An isoleucine in a loop of the target, the sulfur carrier protein ThiS from a Bacteroidales bacterium, lies beside a patch of nonpolar strand residues and meets both contacting helices of an 84-residue minibinder. All structures and shifts in binding described here are computed predictions, not experimental observations.

Target sequence: MTIYLNNEPIKLEKSIFLSDFLKQKNISTQGIAIAIDQTIIPRTQWEETLLMPDQKILIIHAVTGG

Starting binder: SAFAGMGARELQRFFARLIREAAKTGDYEELQRLAKELPDELAQKLMEALIIIHLRDDMDKKDYEAKVEEKMEELLEAIAEYYQ

Predicted complex (target, then binder):
């Protein structure tokens, strides 16, 4: 299956939870927010949010230094 | 569509006003609903701005205001290109 992270296609073998995806990609969770398909996903829901085929995921850091 | 009868400049003014209002209040729910009615390319640019607004309390005020304006201008440019 394919998802899109900040417009980049990412292949996954199966649907996984958003929290597990962040771990696999070594994405720091401090100071970030996440949206999936025009909906911002609160941090309290990341462990319960299953990634589905063709979803568009946006991750933005509050502090975006160089 | 919710935007029937609006040209590119009208859409730019509409979203700029709503984004700036949401940036002041922190309330982006109306814009999130409107994002679902936009073409995917434009919806993504709008959502990038809304994410910054969502992070309002986690950012220095000067950086917050600058980043919101940056993301807003990216949306306005995308609107102009999309309807060209």
């Amino acid at each position: 299956m394919t998802i899109y992270l900040n417009n980049e296609p990412i292949k996954l073998e199966k649907s996984i939870f958003l929290s597990d995806f962040l771990k696999q990609k070594n994405i720091s969770t401090q100071g970030i927010a996440i949206a999936i398909d025009q909906t911002i996903i609160p941090r309290t829901q990341w462990e319960e949010t299953l990634l589905m085929p063709d979803q568009k995921i946006l991750i933005i850091h509050a502090v975006t230094g160089g | 569509s919710a935007f029937a009868g609006m040209g590119a400049r009208e859409l730019q003014r509409f979203f700029a006003r709503l984004i700036r209002e949401a940036a002041k209040t922190g309330d982006y729910e109306e814009l999130q609903r409107l994002a679902k009615e936009l073409p995917d390319e434009l919806a993504q640019k709008l959502m990038e701005a809304l994410i910054i607004i969502h992070l309002r309390d986690d950012m220095d005020k000067k950086d917050y205001e600058a980043k919101v304006e940056e993301k807003m201008e990216e949306l306005l440019e995308a609107i102009a290109e999309y309807y060209q």

Binder Y28 and Q32 in helix 2, and M47, I51 and H54 in helix 3, gather around that isoleucine, target I40. Helix 3 also covers the strands, and its D40 forms a salt bridge with target K56. Each trial is compared with the reference, the best design up to that point.

Trial 1 combines I52M and D58E in helix 3 and is predicted to strengthen binding. Both positions are peripheral: methionine grazes target H61 as well as I60, and the longer acid brushes target G31 instead of A62. Elsewhere, binder K36 gains a hydrogen bond to target T39, while binder I51 loses target A35. Neither change can be credited alone, and both are carried forward.

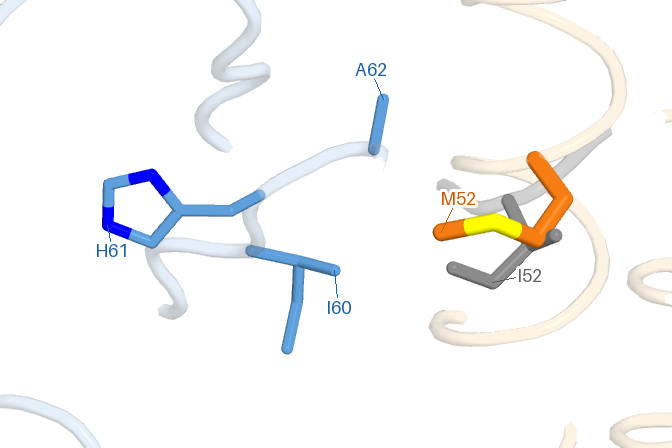
I52M, with the old side chain in gray, the new one in orange, and target I60, H61 and A62 in blue. Here and below, any dashes link polar atoms that lie close in one sampled model; the text follows the consensus of the predictions, so the two can differ.

With H54Y in trial 2, predicted affinity rises. Histidine at this helix 3 position rests on target I40, whereas tyrosine also reaches A33. The larger ring probably covers this nonpolar surface better, even though binder M47 loses target I40 and binder I51 loses target A33. Y54 joins the reference.

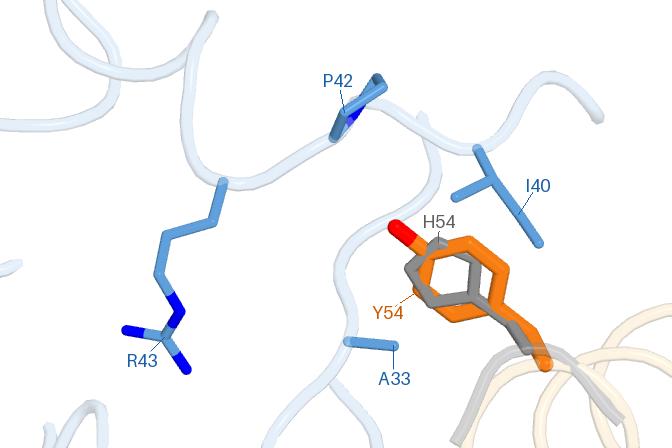
H54Y beside target A33, I40, P42 and R43.

M47V, in trial 3, is expected to hurt considerably. Valine still touches target Q38 from helix 3, but binder A35 and K36 lose their contacts with that glutamine. The shorter side chain may alter how the two helices sit against the target loop. M47 stays.

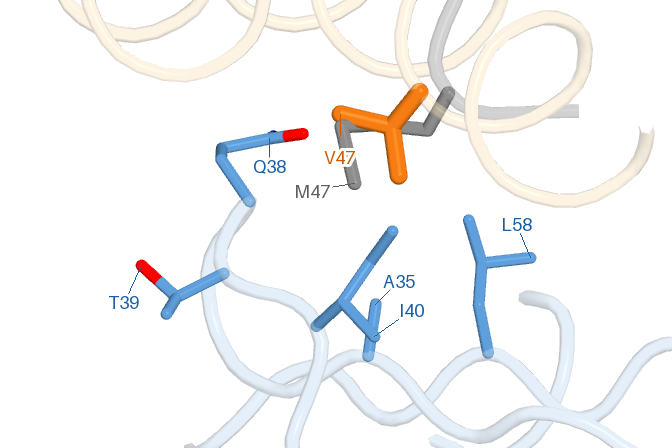
M47V with target Q38, T39 and I40.

Trial 4 makes Q32A in helix 2, and predicted binding is much weaker. Glutamine lies against target T39 and hydrogen-bonds to the backbone of I40. Alanine has neither the reach nor the amide and keeps no stable contact, which suggests that the glutamine anchors this helix. It is retained.

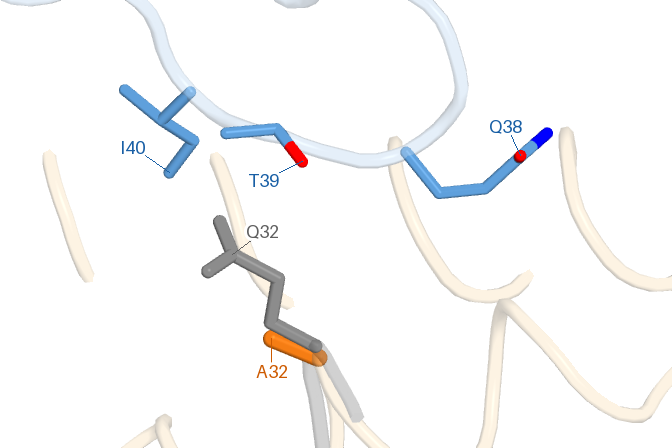
Q32A facing target Q38, T39 and I40.

For A43I in trial 5, the predicted effect is strongly negative. Either side chain meets target Q38 from helix 3, but with isoleucine the salt bridge from binder D40 to target K56 disappears, as does the contact of binder L55 with target I32. Extra bulk in a tight space may nudge the whole helix, and the change is dropped.

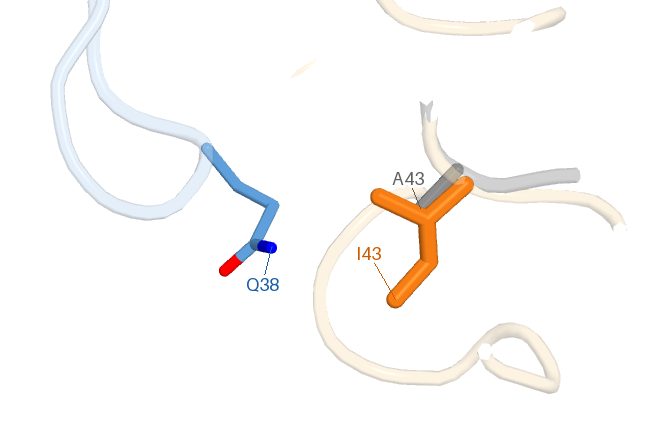
A43I next to target Q38.

Trial 6, A35D in binder helix 2, is predicted to weaken binding greatly. The alanine sits against target Q38, while the variant cannot be placed reliably, leaving its contacts unknown. One plausible cause is the cost of burying a carboxylate where a methyl group fits. The reference keeps alanine.

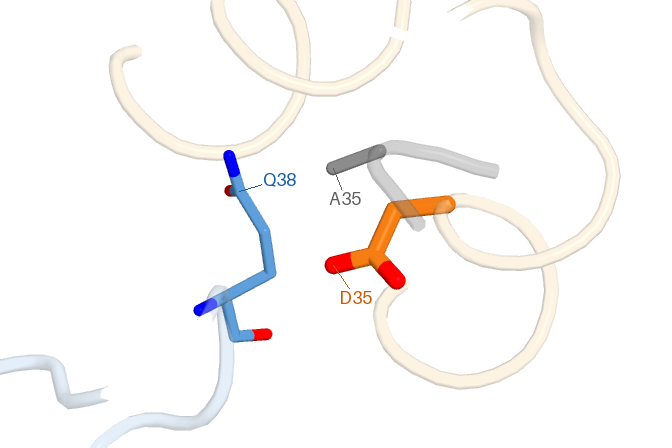
Binder A35D and target Q38.

In trial 7, I51R makes predicted affinity fall steeply. Isoleucine in the middle of helix 3 contacts target I40, L58 and I60, and the arginine variant has no dependable binding arrangement. These hydrocarbon side chains presumably offer nothing to compensate a buried charge. Arginine is not adopted.

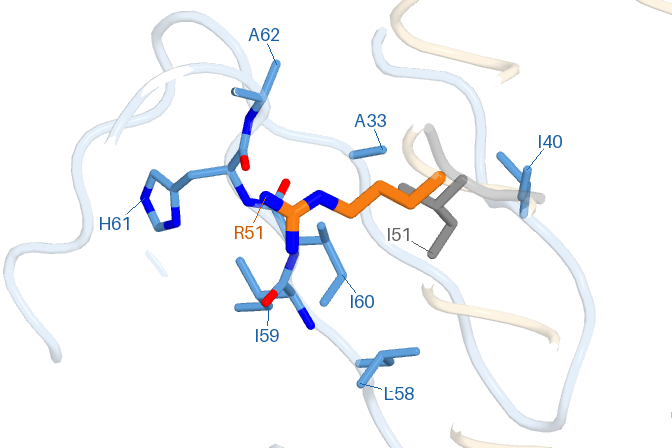
I51R laid onto the earlier design's pose, among target A33, I40, L58 and I60.

Trial 8 pairs M47Q with L55G and is expected to hurt severely. In the reference, M47 touches target Q38 and L55 covers target I32, A33 and A62; the variant's placement is uncertain. Glutamine adds polarity, while glycine removes a nonpolar side chain and tends to destabilize helices. Either could be responsible, and neither is kept.

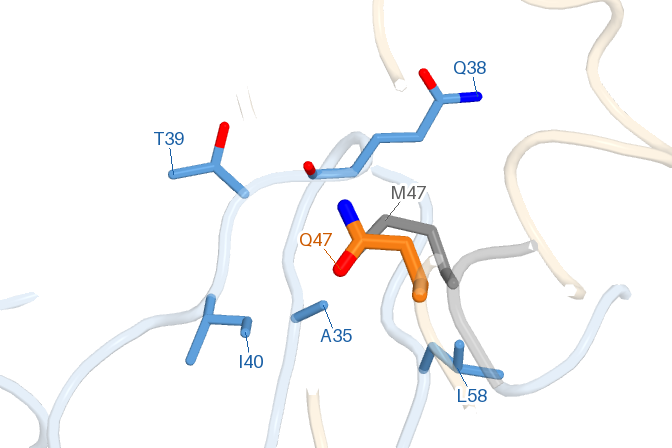
M47Q near target Q38, T39 and I40.

Predicted binding is far weaker with L50F in trial 9. Phenylalanine, like leucine, meets target I40, but earlier in helix 3 binder A43 loses target Q38 and binder Q44 loses target L58. The rigid ring may wedge that part of the helix away. Leucine remains.

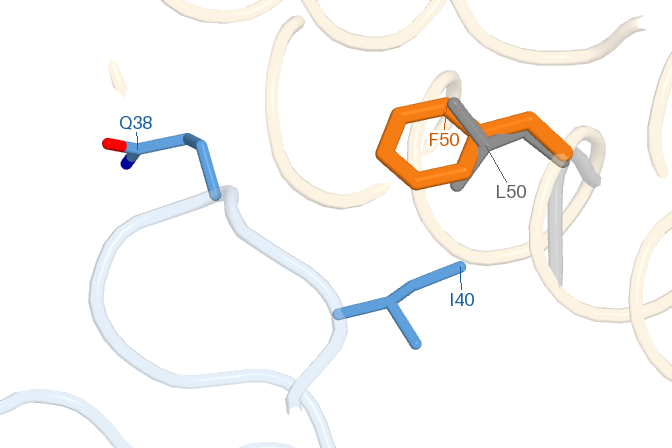
L50F alongside target Q38 and I40.

Trial 10 introduces Y54H and L55M, and the predicted effect is negative. Histidine gives up target A33, while methionine keeps leucine's partners and adds target G31. Binder M47 and I51 regain the contacts lost in trial 2. That earlier result points to removal of the tyrosine as the likely cost, although this pair does not isolate it. The reference stands.

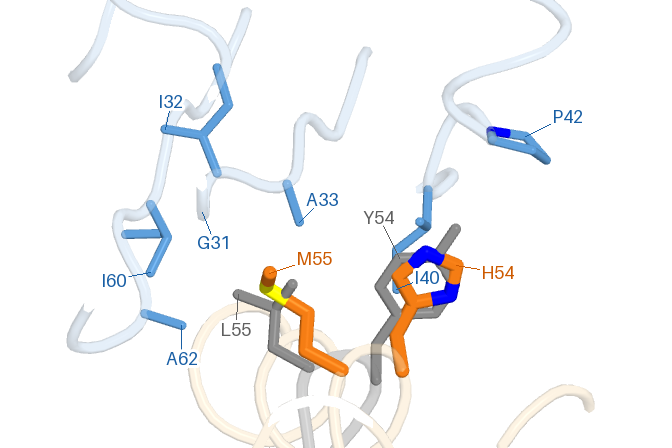
Y54H and L55M with target G31, I32, A33, I40 and A62.

Together, L55F and M59L in trial 11 are predicted to weaken binding. Phenylalanine contacts the same target I32, A33 and A62 as leucine does. In the binder loop after helix 3, L59 only skims target A62, where methionine rests against it. Shorter reach at 59 or awkward bulk at 55 could explain the result, and both changes are discarded.

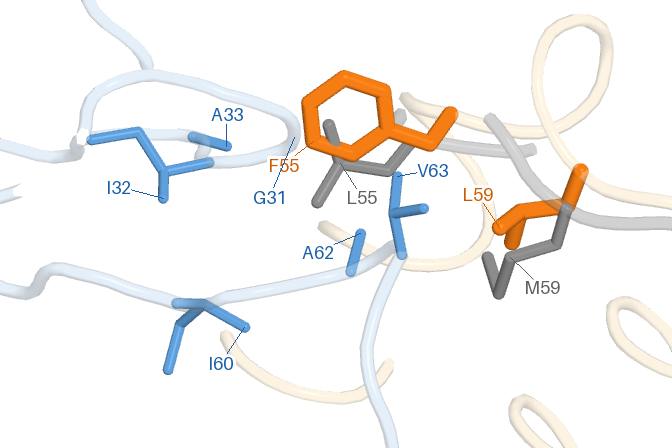
L55F and M59L near target I32, A33 and A62.

Trial 12 makes I51M, and predicted affinity rises. Methionine preserves the contacts with target I40, L58 and I60 and extends to the target strand residues A33, I34 and A35. Binder L55 also gains target I60. A long, flexible, uncharged chain seems to fill this hydrophobic patch better than branched isoleucine, without the penalty of arginine. M51 enters the reference.

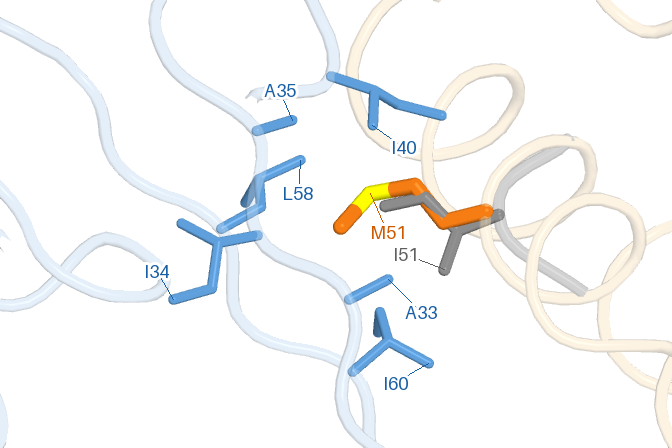
I51M among target A33, I34, A35, I40, L58 and I60.

L55M alone, in trial 13, leaves predicted binding about the same. Both side chains cover target I32, A33, I60 and A62, although binder E58 loses its contact with target G31. This tolerance supports Y54H as the cost in trial 10, with the caveat that binder position 51 now differs. L55 is retained.

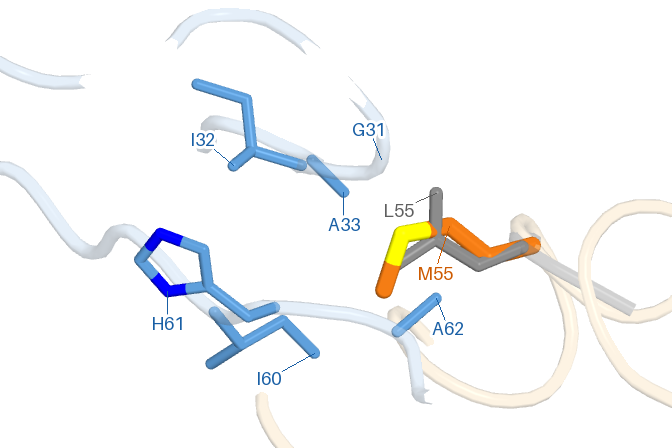
L55M against target I32, A33, I60 and A62.

The predicted effect of Q44E in trial 14 is roughly neutral. At this helix 3 position, glutamate and glutamine each hydrogen-bond to target N7 and lie against target L58. Their similar shape and shared ability to accept a hydrogen bond appear to matter more than charge. The reference keeps Q44.

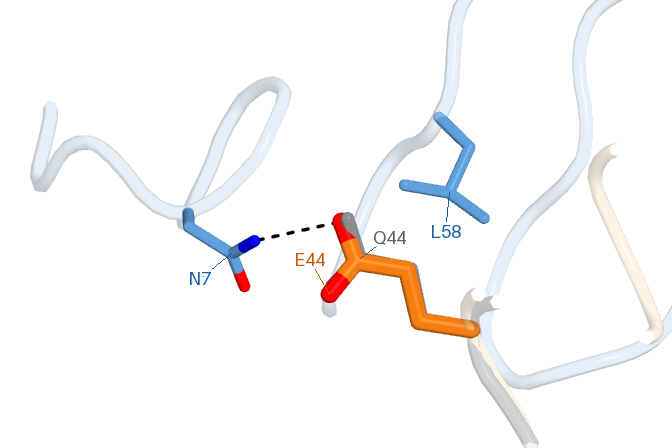
Q44E with target N7 and L58.

Trial 15 joins M47I to M52I, and predicted affinity is essentially unchanged. I47 holds target Q38, and I52 grazes only target I60. Binder M51 gains target I59, and Y54 gains a hydrogen bond to the backbone of target R43. Meanwhile, binder A35, L50 and L55 lose target Q38, I40 and I60, respectively, so gains and losses may cancel. Since isoleucine is tolerated in this setting, branching alone seems not to explain the valine result in trial 3. The pair is not carried forward.

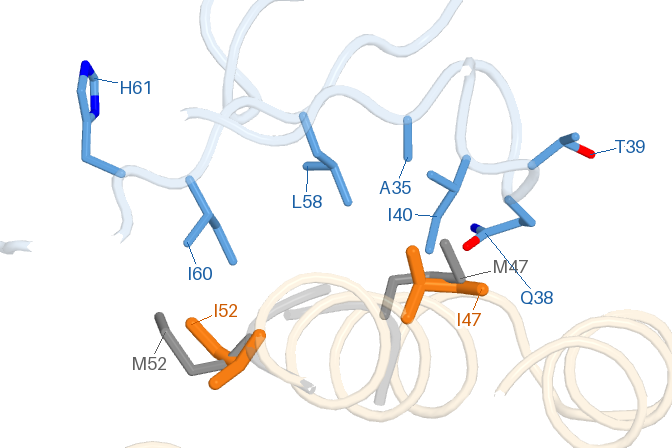
M47I and M52I with target Q38, I40, I60 and H61.

In trial 16, K36E in helix 2 is expected to hurt. Lysine lies along target Q38 and hydrogen-bonds to T39. With glutamate the binder shifts, and this residue meets target A62 and V63 instead. Losing a hydrogen-bond donor and reversing the charge may release the helix from the target loop. K36 stays.

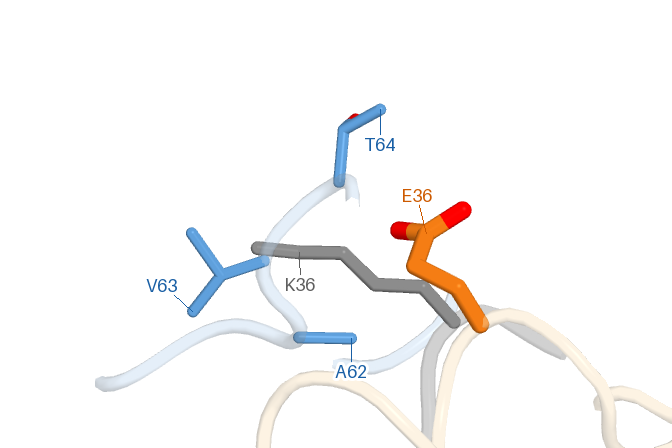
K36E, with the old binder laid onto the new pose, near target A62, V63 and T64.

The best design overall comes from trial 12 and carries I51M, I52M, H54Y and D58E. Its predicted binding is much stronger than that of the starting binder, and its interface is modelled with confidence.

Final binder: SAFAGMGARELQRFFARLIREAAKTGDYEELQRLAKELPDELAQKLMEALMMIYLRDEMDKKDYEAKVEEKMEELLEAIAEYYQ

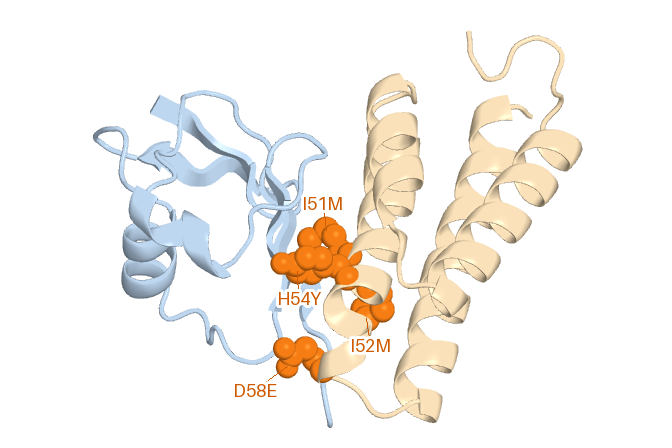
The whole final complex, with the target in pale blue, the binder in pale orange and the side chains that differ from the start as orange spheres.

The predictions favor a binder that covers target I40 and the neighboring strands with well-fitted, largely nonpolar side chains: methionine at 51, tyrosine at 54, leucine at 50, and leucine or methionine at 55, with M59 reaching target A62. Around target Q38, they favor small alanines at binder 35 and 43 and methionine at 47, where isoleucine may also serve. Polar contacts complete the interface: binder Q32 and K36 hydrogen-bond to the target loop, D40 pairs with target K56, and glutamine or glutamate at 44 meets target N7. The predictions disfavor an acid at binder 35 or 36, arginine at 51, added bulk at 43 or 50, and shortening to alanine at 32 or valine at 47.